# Fitting a nanobody to a helical face of a Romboutsia protein

This site asks a binder to cover greasy side chains that lie among acidic and polar ones. Burying hydrocarbon is generally favorable, but stripping water from a charged group is costly unless it finds a new partner. The target is an AbrB/MazE/SpoVT family DNA-binding domain-containing protein from Romboutsia, and the binder is a 116-residue nanobody.

Target sequence: MKIDSIKISKALERTQINLEKMINDSSKVNECIKVIKKIWDDLETILFYIDVKNLEQDKFDAFTNVMSCFEDIVDNLENNYFNRYMKEFYDSINVFNSVFKQEYNSFVDERKAKIAFNKSGGTAKGTAITNRVTIPTSWIKELGINQENREVKLTLKDNKITVEKIK

Starting nanobody: EVQLVESGGGQVETGGSLRLSCQASGSLAKVAVLAWFRQRPGKEREFVATIFRLFGVITYGSSVKGRFTISRDNAKSTVYLQMNSLKPEDTAVYYCYAQKSNVISWGQGTQVTVSS

In silico complex, binder last:
């Protein structure tokens, strides 16, 4: 199974966001359990996609540390050490993200495409041009864009156009 | 910190078998990751096999899959690497690896030499 660094990075971003909520508002046991279940599902996804046999040592170590810190949480769910293990797990995720962001750039999905310059037959002047590019369906699905949530933010910076999902 | 000591290395002819052992100083029951790595002459250290406690996942390097088997015996606090159908390309120093409670431990290594 090949490394899908984009999927791994997104799963870890979701995990990190959920952890920050737990650290800042840890008074509710049922909400912590729900977050732990989401983290469990994200880790299972990461283990499915990560190709541990081809990792450089620093990446392997960062990944195994994430797994180890999570198991400490699971082993200590309802005792005095829970908040300590949550912080250790949070820190392990930050290290993992730092190490894998360089790998993320190496596995960027790329496609060649052409801009379609369509002349618009609209109102008075009749000289408007529309510019279109086809975005692969798999990229749109990965961003969670669909008919119900189809607005995006376009940014032009440093001669690059960025398309982002509106949060 | 878990202390790890490898043994069972040696010389063997092509097609032969060896079993490496890695004795741990403490219990393996809550060790999150157990692994073997090797360093071939003139090469960087490379992955051989791993056991993840979470989900019970075992993964092998492509060059050893089907020939090597990683296992553990918690009662003896020992990790094993059974190496069958050995090739000259398997000549390396083999290292045991454990990750427990955000601490990584390495063994000192054991030499395996496979002769033609």
């Amino acid at each position: 199974m090949k490394i899908d660094s984009i999927k791994i990075s997104k799963a870890l971003e979701r995990t990190q966001i959920n952890l920050e909520k737990m650290i800042n508002d840890s008074s509710k046991v049922n909400e912590c359990i729900k977050v732990i279940k989401k983290i469990w599902d994200d880790l299972e996804t990461i283990l499915f996609y990560i190709d541990v046999k081809n990792l450089e040592q620093d990446k392997f170590d960062a990944f195994t540390n994430v797994m180890s810190c999570f198991e400490d949480i699971v082993d200590n769910l309802e005792n005095n050490y829970f908040n300590r293990y949550m912080k250790e797990f949070y820190d392990s995720i930050n290290v993992f993200n730092s190490v894998f962001k360089q790998e993320y750039n190496s596995f960027v999905d790329e496609r060649k495409a052409k801009i379609a310059f369509n002349k618009s037959g609209g109102t008075a002047k009749g000289t408007a041009i529309t510019n279109r590019v086809t975005i692969p369906t798999s990229w749109i699905k990965e961003l969670g864009i669909n008919q119900e949530n189809r607005e995006v933010k376009l940014t032009l910076k440093d001669n690059k156009i960025t398309v982002e999902k509106i949060k | 910190e878990v202390q790890l000591v490898e043994s069972g290395g040696g010389q063997v002819e092509t097609g032969g078998s060896l079993r490496l052992s890695c004795q741990a100083s403490g219990s393996l029951a809550k060790v999150a990751v157990l692994a073997w790595f090797r360093q071939r002459p003139g090469k960087e250290r490379e992955f051989v096999a791993t056991i993840f406690r979470l989900f019970g996942v075992i993964t092998y390097g492509s060059s050893v899959k089907g020939r090597f088997t990683i296992s553990r015996d918690n009662a003896k606090s020992t990790v094993y690497l059974q190496m069958n159908s050995l090739k000259p390309e398997d000549t390396a120093v083999y290292y045991c690896y454990a990750q427990k409670s955000n601490v990584i431990s390495w063994g000192q290594g054991t030499q395996v030499t496979v002769s033609s």

All structures and binding effects here are predicted by computer, and none has been measured in a laboratory. Numbering runs sequentially along each chain rather than by an antibody scheme. Every swap is made in the binder, and each variant is compared with the parent, the best design so far.

1. Problem: Does serine in place of Asn102, in CDR3, make the nanobody bind better? Solution: No, predicted binding stays about the same. Serine keeps the backbone hydrogen bond to target Ser68 and adds a hydrogen bond to target Asn65, which may merely replace one with water. The parent stays.

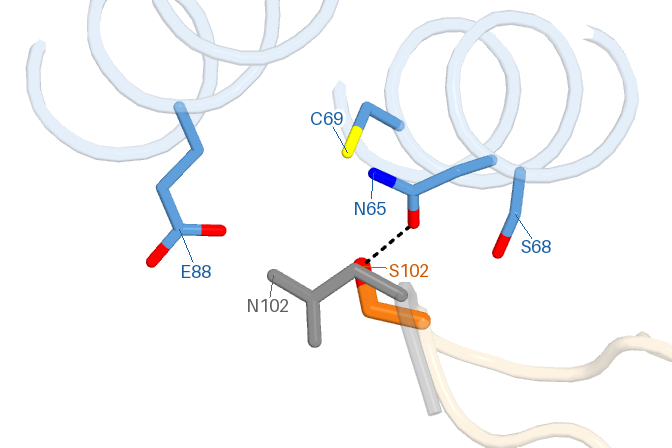
Serine (new, orange) in place of Asn102 (old, gray), with target Asn65, Ser68, Cys69 and Glu88 in blue. Each close-up shows one of several predicted models, with close polar atoms joined by dashes; the description keeps to bonds found in a majority of the models.

2. Problem: Does glutamate in place of Ala29, in CDR1, compromise recognition of the target? Solution: No, recognition is predicted to improve. Neither residue makes a lasting contact with the target, so the contacts do not explain the gain. Glu29 is carried forward in the new parent.

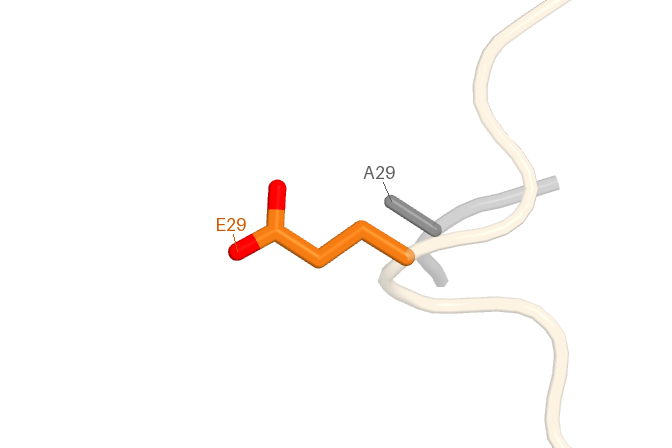
Glutamate in place of Ala29, with no target residue near enough to draw.

3. Problem: Can I order valine in place of Leu54 (CDR2) and methionine in place of Tyr97 (CDR3) without losing binding? Solution: No, predicted binding drops sharply. Leu54 rests against target Trp40, Met67 and Phe70, while Tyr97 hydrogen-bonds to target Asp61 and Thr64. Valine is shorter and methionine lacks the hydroxyl, but the variant cannot be placed reliably and neither swap can be singled out. Both are dropped.

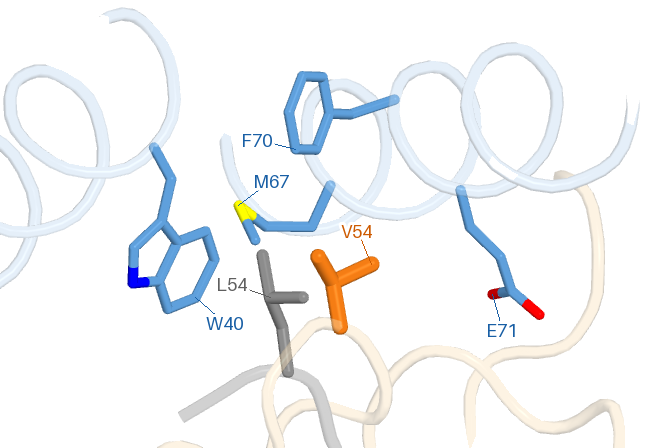
Valine in place of Leu54, with target Trp40, Met67, Phe70 and Glu71.

4. Problem: Does lysine in place of Gln99, in CDR3, strengthen binding? Solution: No, modelled binding is far worse. Glutamine's hydrogen bonds to target Thr64 and Asn65 give way to one with the backbone of target Asp61, and binder Asn102 loses hold of target Ser68 and Cys69. A partly buried charge may be costly here. Gln99 stays.

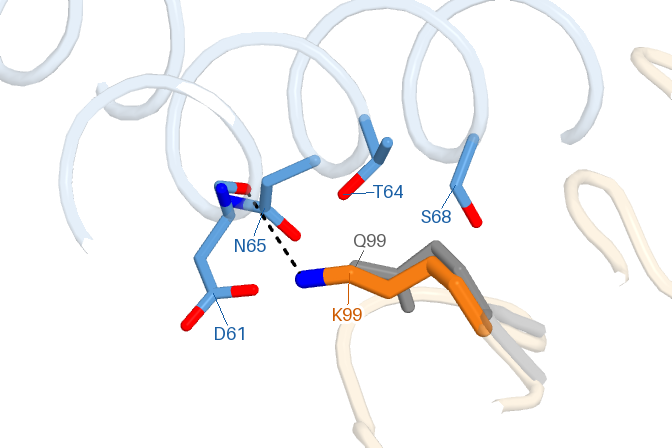
Lysine in place of Gln99, with target Asp61, Thr64, Asn65 and Ser68.

5. Problem: Does leucine in place of Ala32, in CDR1, compromise recognition? Solution: Yes, predicted recognition suffers badly. Alanine's methyl group sits against target Ser68, probably with little room for more. The leucine variant finds no convincing fit and is set aside.

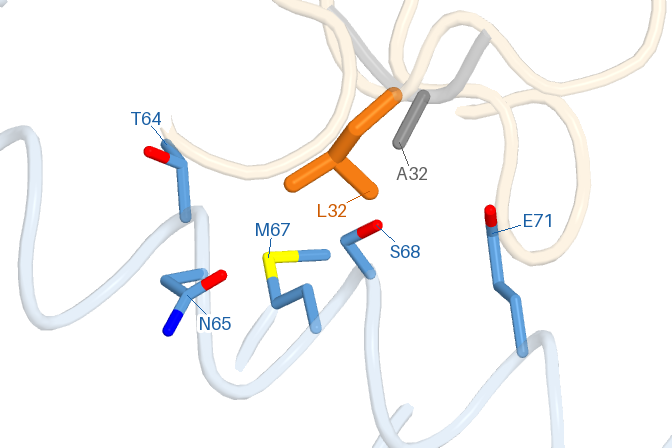
Leucine in place of Ala32, with target Thr64, Met67, Ser68 and Glu71.

6. Problem: Can I use glycine in place of Phe52, in CDR2, without losing binding? Solution: No, binding is expected to fall steeply. The ring nestles among target Leu47, Val52, Phe63 and Met67. Glycine presumably leaves that hydrophobic patch uncovered and loosens the loop, and no dependable complex emerges. Phe52 stays.

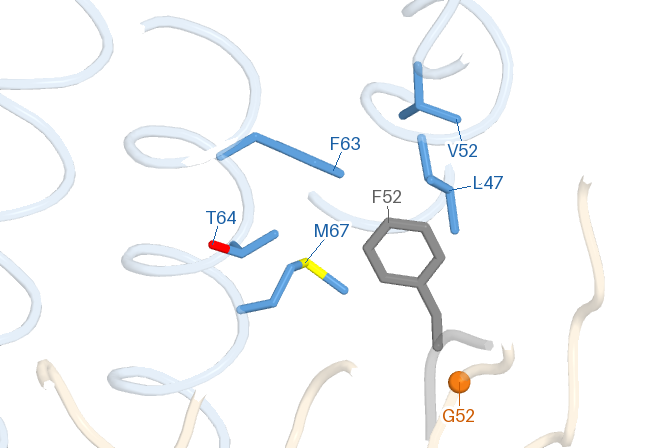
Glycine in place of Phe52, overlaid on the parent's pose, with target Leu47, Val52, Phe63 and Met67.

7. Problem: Does tyrosine in place of Gln99 improve binding? Solution: No, computed binding is much worse. Glutamine fits against target Thr64, Asn65 and Ser68, where a rigid aromatic ring may be too bulky. The variant's placement is uncertain, and the parent stands.

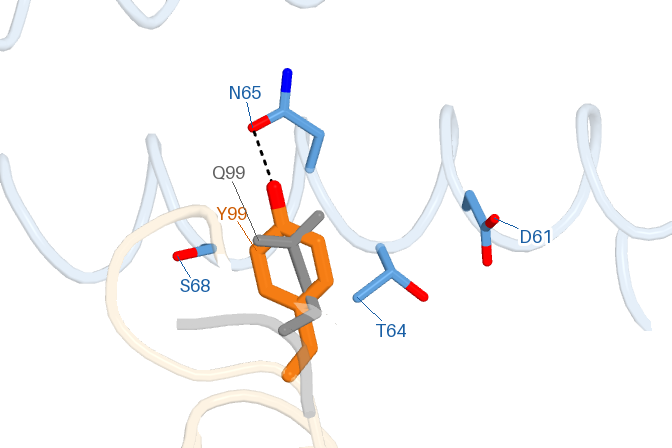
Tyrosine in place of Gln99, with target Asp61, Thr64, Asn65 and Ser68.

8. Problem: Does asparagine in place of Lys30, in CDR1, compromise recognition? Solution: Yes, the predicted loss is large. Lysine lies against target Asp75, whereas asparagine only grazes target Glu71 and Asp75. The short, neutral amide seems unable to engage this acidic edge. Lys30 stays.

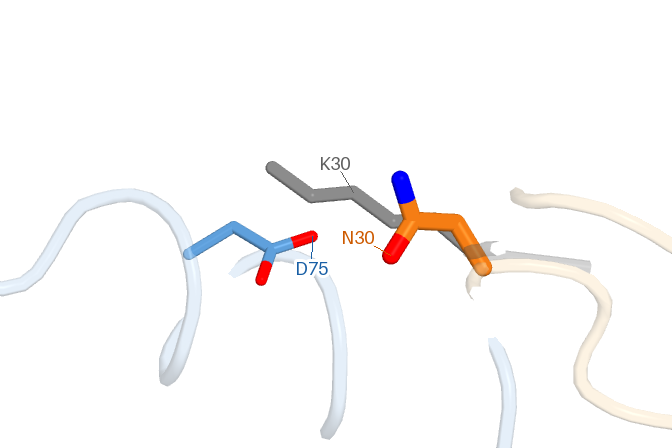
Asparagine in place of Lys30, with target Asp75.

9. Problem: Can I order methionine in place of Thr50, in CDR2, without risking binding? Solution: No, predicted binding falls a long way. Threonine just brushes target Val52 and Phe60, while methionine presses against target Leu47 and Phe60. Its neighbors change partners: binder Phe52 gains target Trp40 but loses target Val52 and Phe63. The added bulk probably disturbs better packing than it supplies, and the swap is dropped.

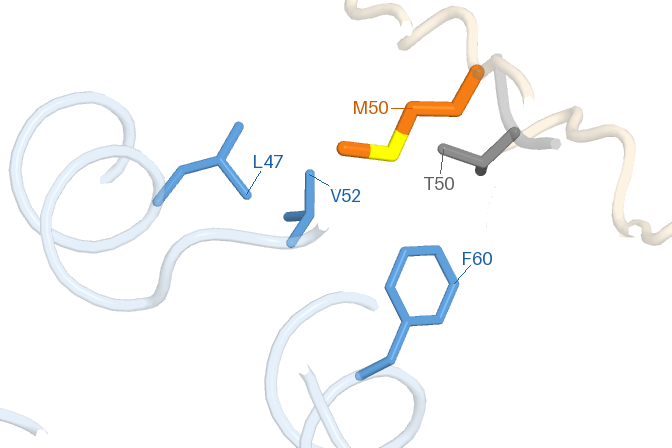
Methionine in place of Thr50, with target Leu47, Val52 and Phe60.

10. Problem: Does isoleucine in place of Gln99 make the nanobody bind better? Solution: Yes, predicted binding goes up. Isoleucine gives up glutamine's hydrogen bonds but still covers target Thr64, Asn65 and Ser68. Binder Phe52 now reaches target Thr64 too, although binder Arg53 and Leu54 shed some packing. A compact nonpolar group may fill this space without the cost of dehydrating an amide. Ile99 joins Glu29 in the parent.

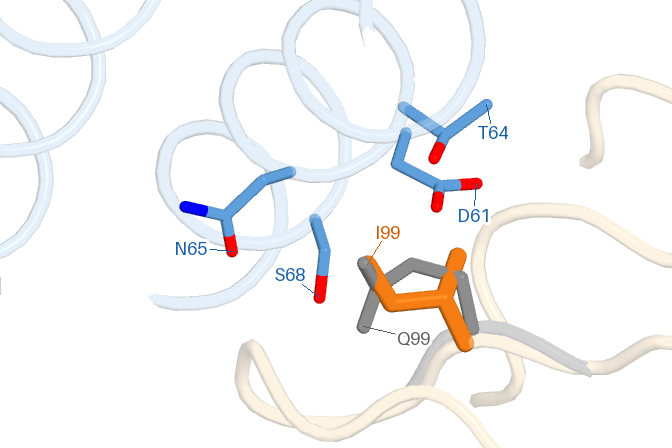
Isoleucine in place of Gln99, with target Asp61, Thr64, Asn65 and Ser68.

11. Problem: Does histidine in place of Lys30 compromise recognition? Solution: No, modelled recognition is essentially unaffected. Histidine replaces lysine's packing against target Asp75 with a hydrogen bond to it. Together with variant 8, this suggests that engaging the aspartate matters more than how it is done. The parent keeps Lys30.

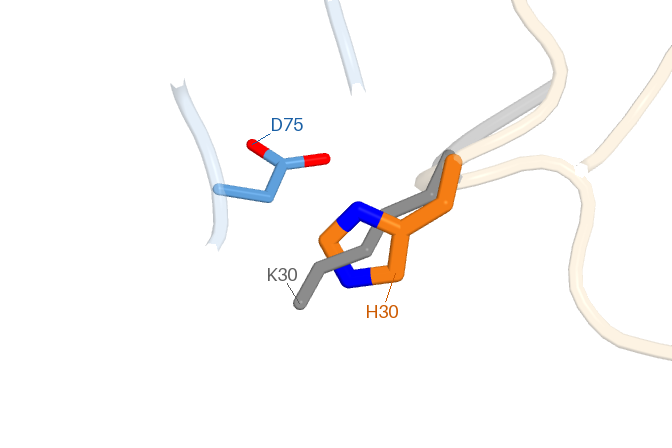
Histidine in place of Lys30, with target Asp75.

12. Problem: Can I combine proline in place of Thr50 with alanine in place of Tyr97 without losing binding? Solution: No, a large drop is predicted, with no trustworthy bound arrangement. Alanine cannot reproduce tyrosine's contacts with target Phe60, Asp61 and Thr64, and proline may distort the binder's strand where threonine hardly meets the target. Either could be responsible, and neither is kept.

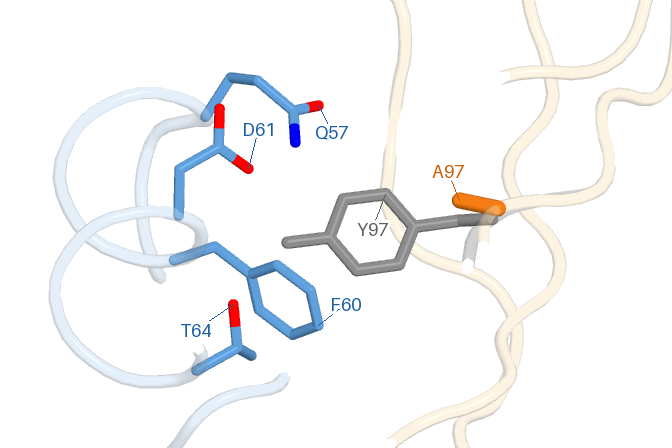
Alanine in place of Tyr97, overlaid on the parent's pose, with target Gln57, Phe60, Asp61 and Thr64.

13. Problem: Do threonine in place of Val57 (CDR2) and valine in place of Ile99 improve binding? Solution: No, predicted binding is far worse. Binder residue 57 leaves target Leu47 for target Trp40 and Glu44, hydrogen-bonding to the tryptophan. Val99 loses target Asn65 and Ser68 and only skims target Thr64. Lost packing at either position could account for the result. The parent stays.

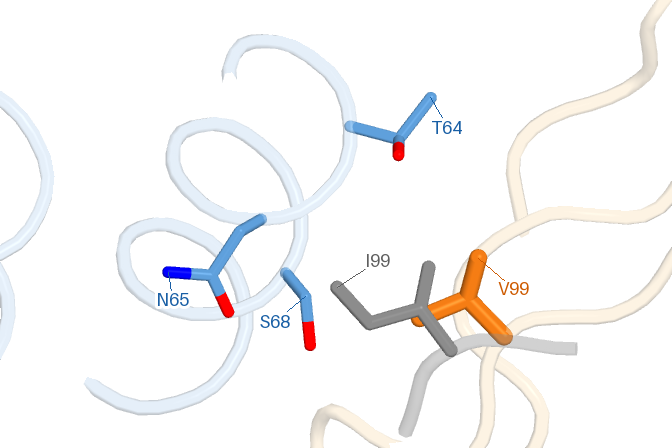
Valine in place of Ile99, with target Thr64, Asn65 and Ser68.

14. Problem: Does arginine in place of Phe55, in CDR2, compromise recognition? Solution: No, computed recognition is about the same. Phenylalanine spreads over target Trp40, Leu43, Glu44, Leu47 and Met67, whereas arginine forms salt bridges with target Asp41 and Glu44. These apparently offset the lost packing and the loss of binder Leu54's backbone hydrogen bond to target Glu71. Phe55 stays.

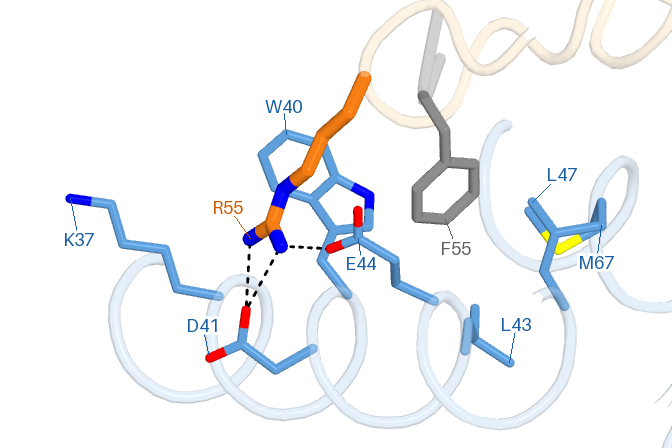
Arginine in place of Phe55, with target Trp40, Asp41, Glu44, Leu47 and Met67.

15. Problem: Can I order alanine in place of Tyr97 alone without losing binding? Solution: No, expected binding drops sharply, and the complex is again poorly defined. This swap is therefore enough to cause a loss like that in variant 12. Tyrosine probably suits the spot because its ring meets target Phe60 while its hydroxyl can bond to target Asp61 and Thr64. Tyr97 stays.

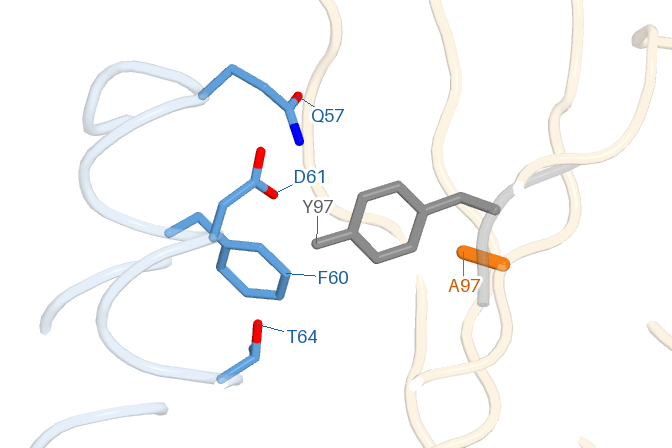
Alanine in place of Tyr97, with target Gln57, Phe60, Asp61 and Thr64.

16. Problem: Do threonine in place of Val57 and alanine in place of Ile99 strengthen binding? Solution: No, modelled binding is worse. Thr57 keeps valine's contact with target Leu47, but Ala99 reaches only target Thr64, and binder Ser101 trades its hydrogen bond to target Ser68 for one to target Asp72. The loss is milder than in variant 13, so size at position 99 cannot be the whole explanation. Both swaps are dropped.

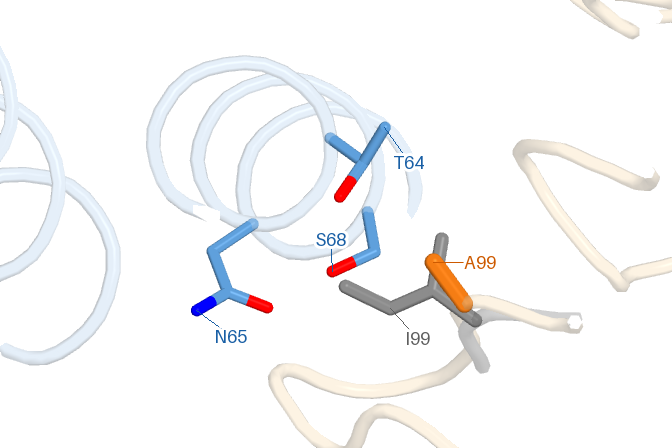
Alanine in place of Ile99, with target Thr64, Asn65 and Ser68.

17. Problem: Do leucine in place of Val33 (CDR1) and arginine in place of Phe55 compromise recognition? Solution: Yes, predicted recognition is severely compromised. Arg55 makes the same salt bridges as in variant 14, which points to Leu33, at least in this pairing. Valine touches target Thr64; leucine also reaches target Phe60, while binder Phe52 loses target Thr64 and Met67. Crowding is a plausible cause. The parent stands.

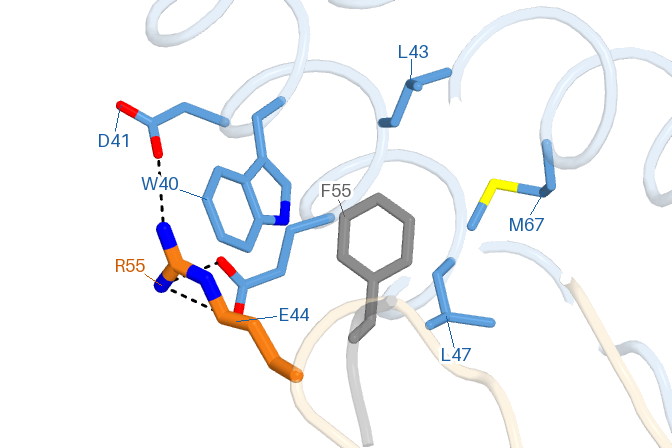
Arginine in place of Phe55, with target Trp40, Asp41, Glu44, Leu47 and Met67.

18. Problem: Can I order methionine in place of Leu54 and lysine in place of Gly56, both in CDR2, without losing binding? Solution: Yes, binding is predicted to improve. Met54 keeps leucine's packing against target Trp40, Phe70 and Glu71, retains the backbone hydrogen bond to that glutamate, and extends to target Val74. Neither residue at position 56 holds a contact. Methionine's longer, flexible chain may help, but the credit belongs to the pair, and both are kept.

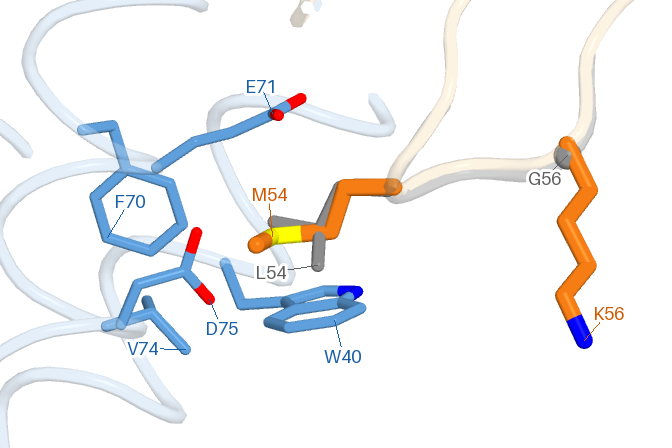
Methionine in place of Leu54 and lysine in place of Gly56, with target Trp40, Phe70, Glu71, Val74 and Asp75.

Variant 18 is the best design overall, carrying Glu29, Met54, Lys56 and Ile99. It is predicted to bind far better than the starting nanobody, and its interface is modelled with confidence.

Final nanobody: EVQLVESGGGQVETGGSLRLSCQASGSLEKVAVLAWFRQRPGKEREFVATIFRMFKVITYGSSVKGRFTISRDNAKSTVYLQMNSLKPEDTAVYYCYAIKSNVISWGQGTQVTVSS

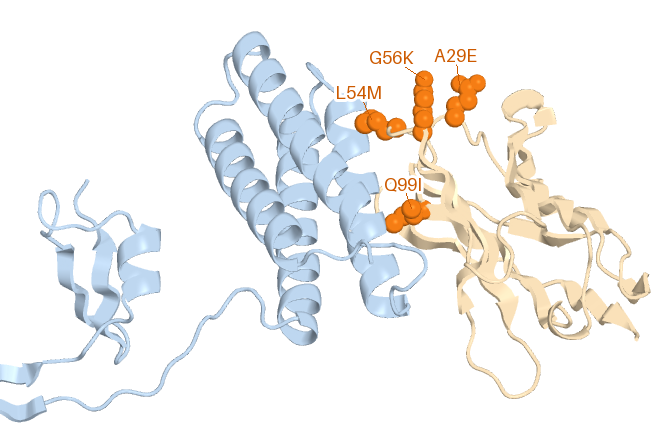
The whole final complex, with the target pale blue, the binder pale orange and the side chains that differ from the start as orange spheres.

What does this target want from a binder? The predictions favor two aromatic anchors: binder Phe52 on the hydrophobic patch around target Leu47 and Phe63, and binder Tyr97 beside target Phe60, Asp61 and Thr64. At binder position 99 they favor isoleucine over glutamine, and both far above lysine or tyrosine. Position 30 appears to need a side chain that engages target Asp75, as lysine and histidine do. Binder Arg53, never swapped, forms salt bridges along the same acidic edge. Position 55 accepts either phenylalanine's packing or arginine's salt bridges. Met54 with Lys56 is favored as a pair, and Glu29 helps for reasons the contacts do not reveal.

The predictions disfavor stripping either aromatic anchor, or combining Thr57 with a smaller residue at binder position 99. They also warn against added bulk at binder positions 32, 50 and probably 33, where small side chains seem to leave room for the rest of the interface to fit.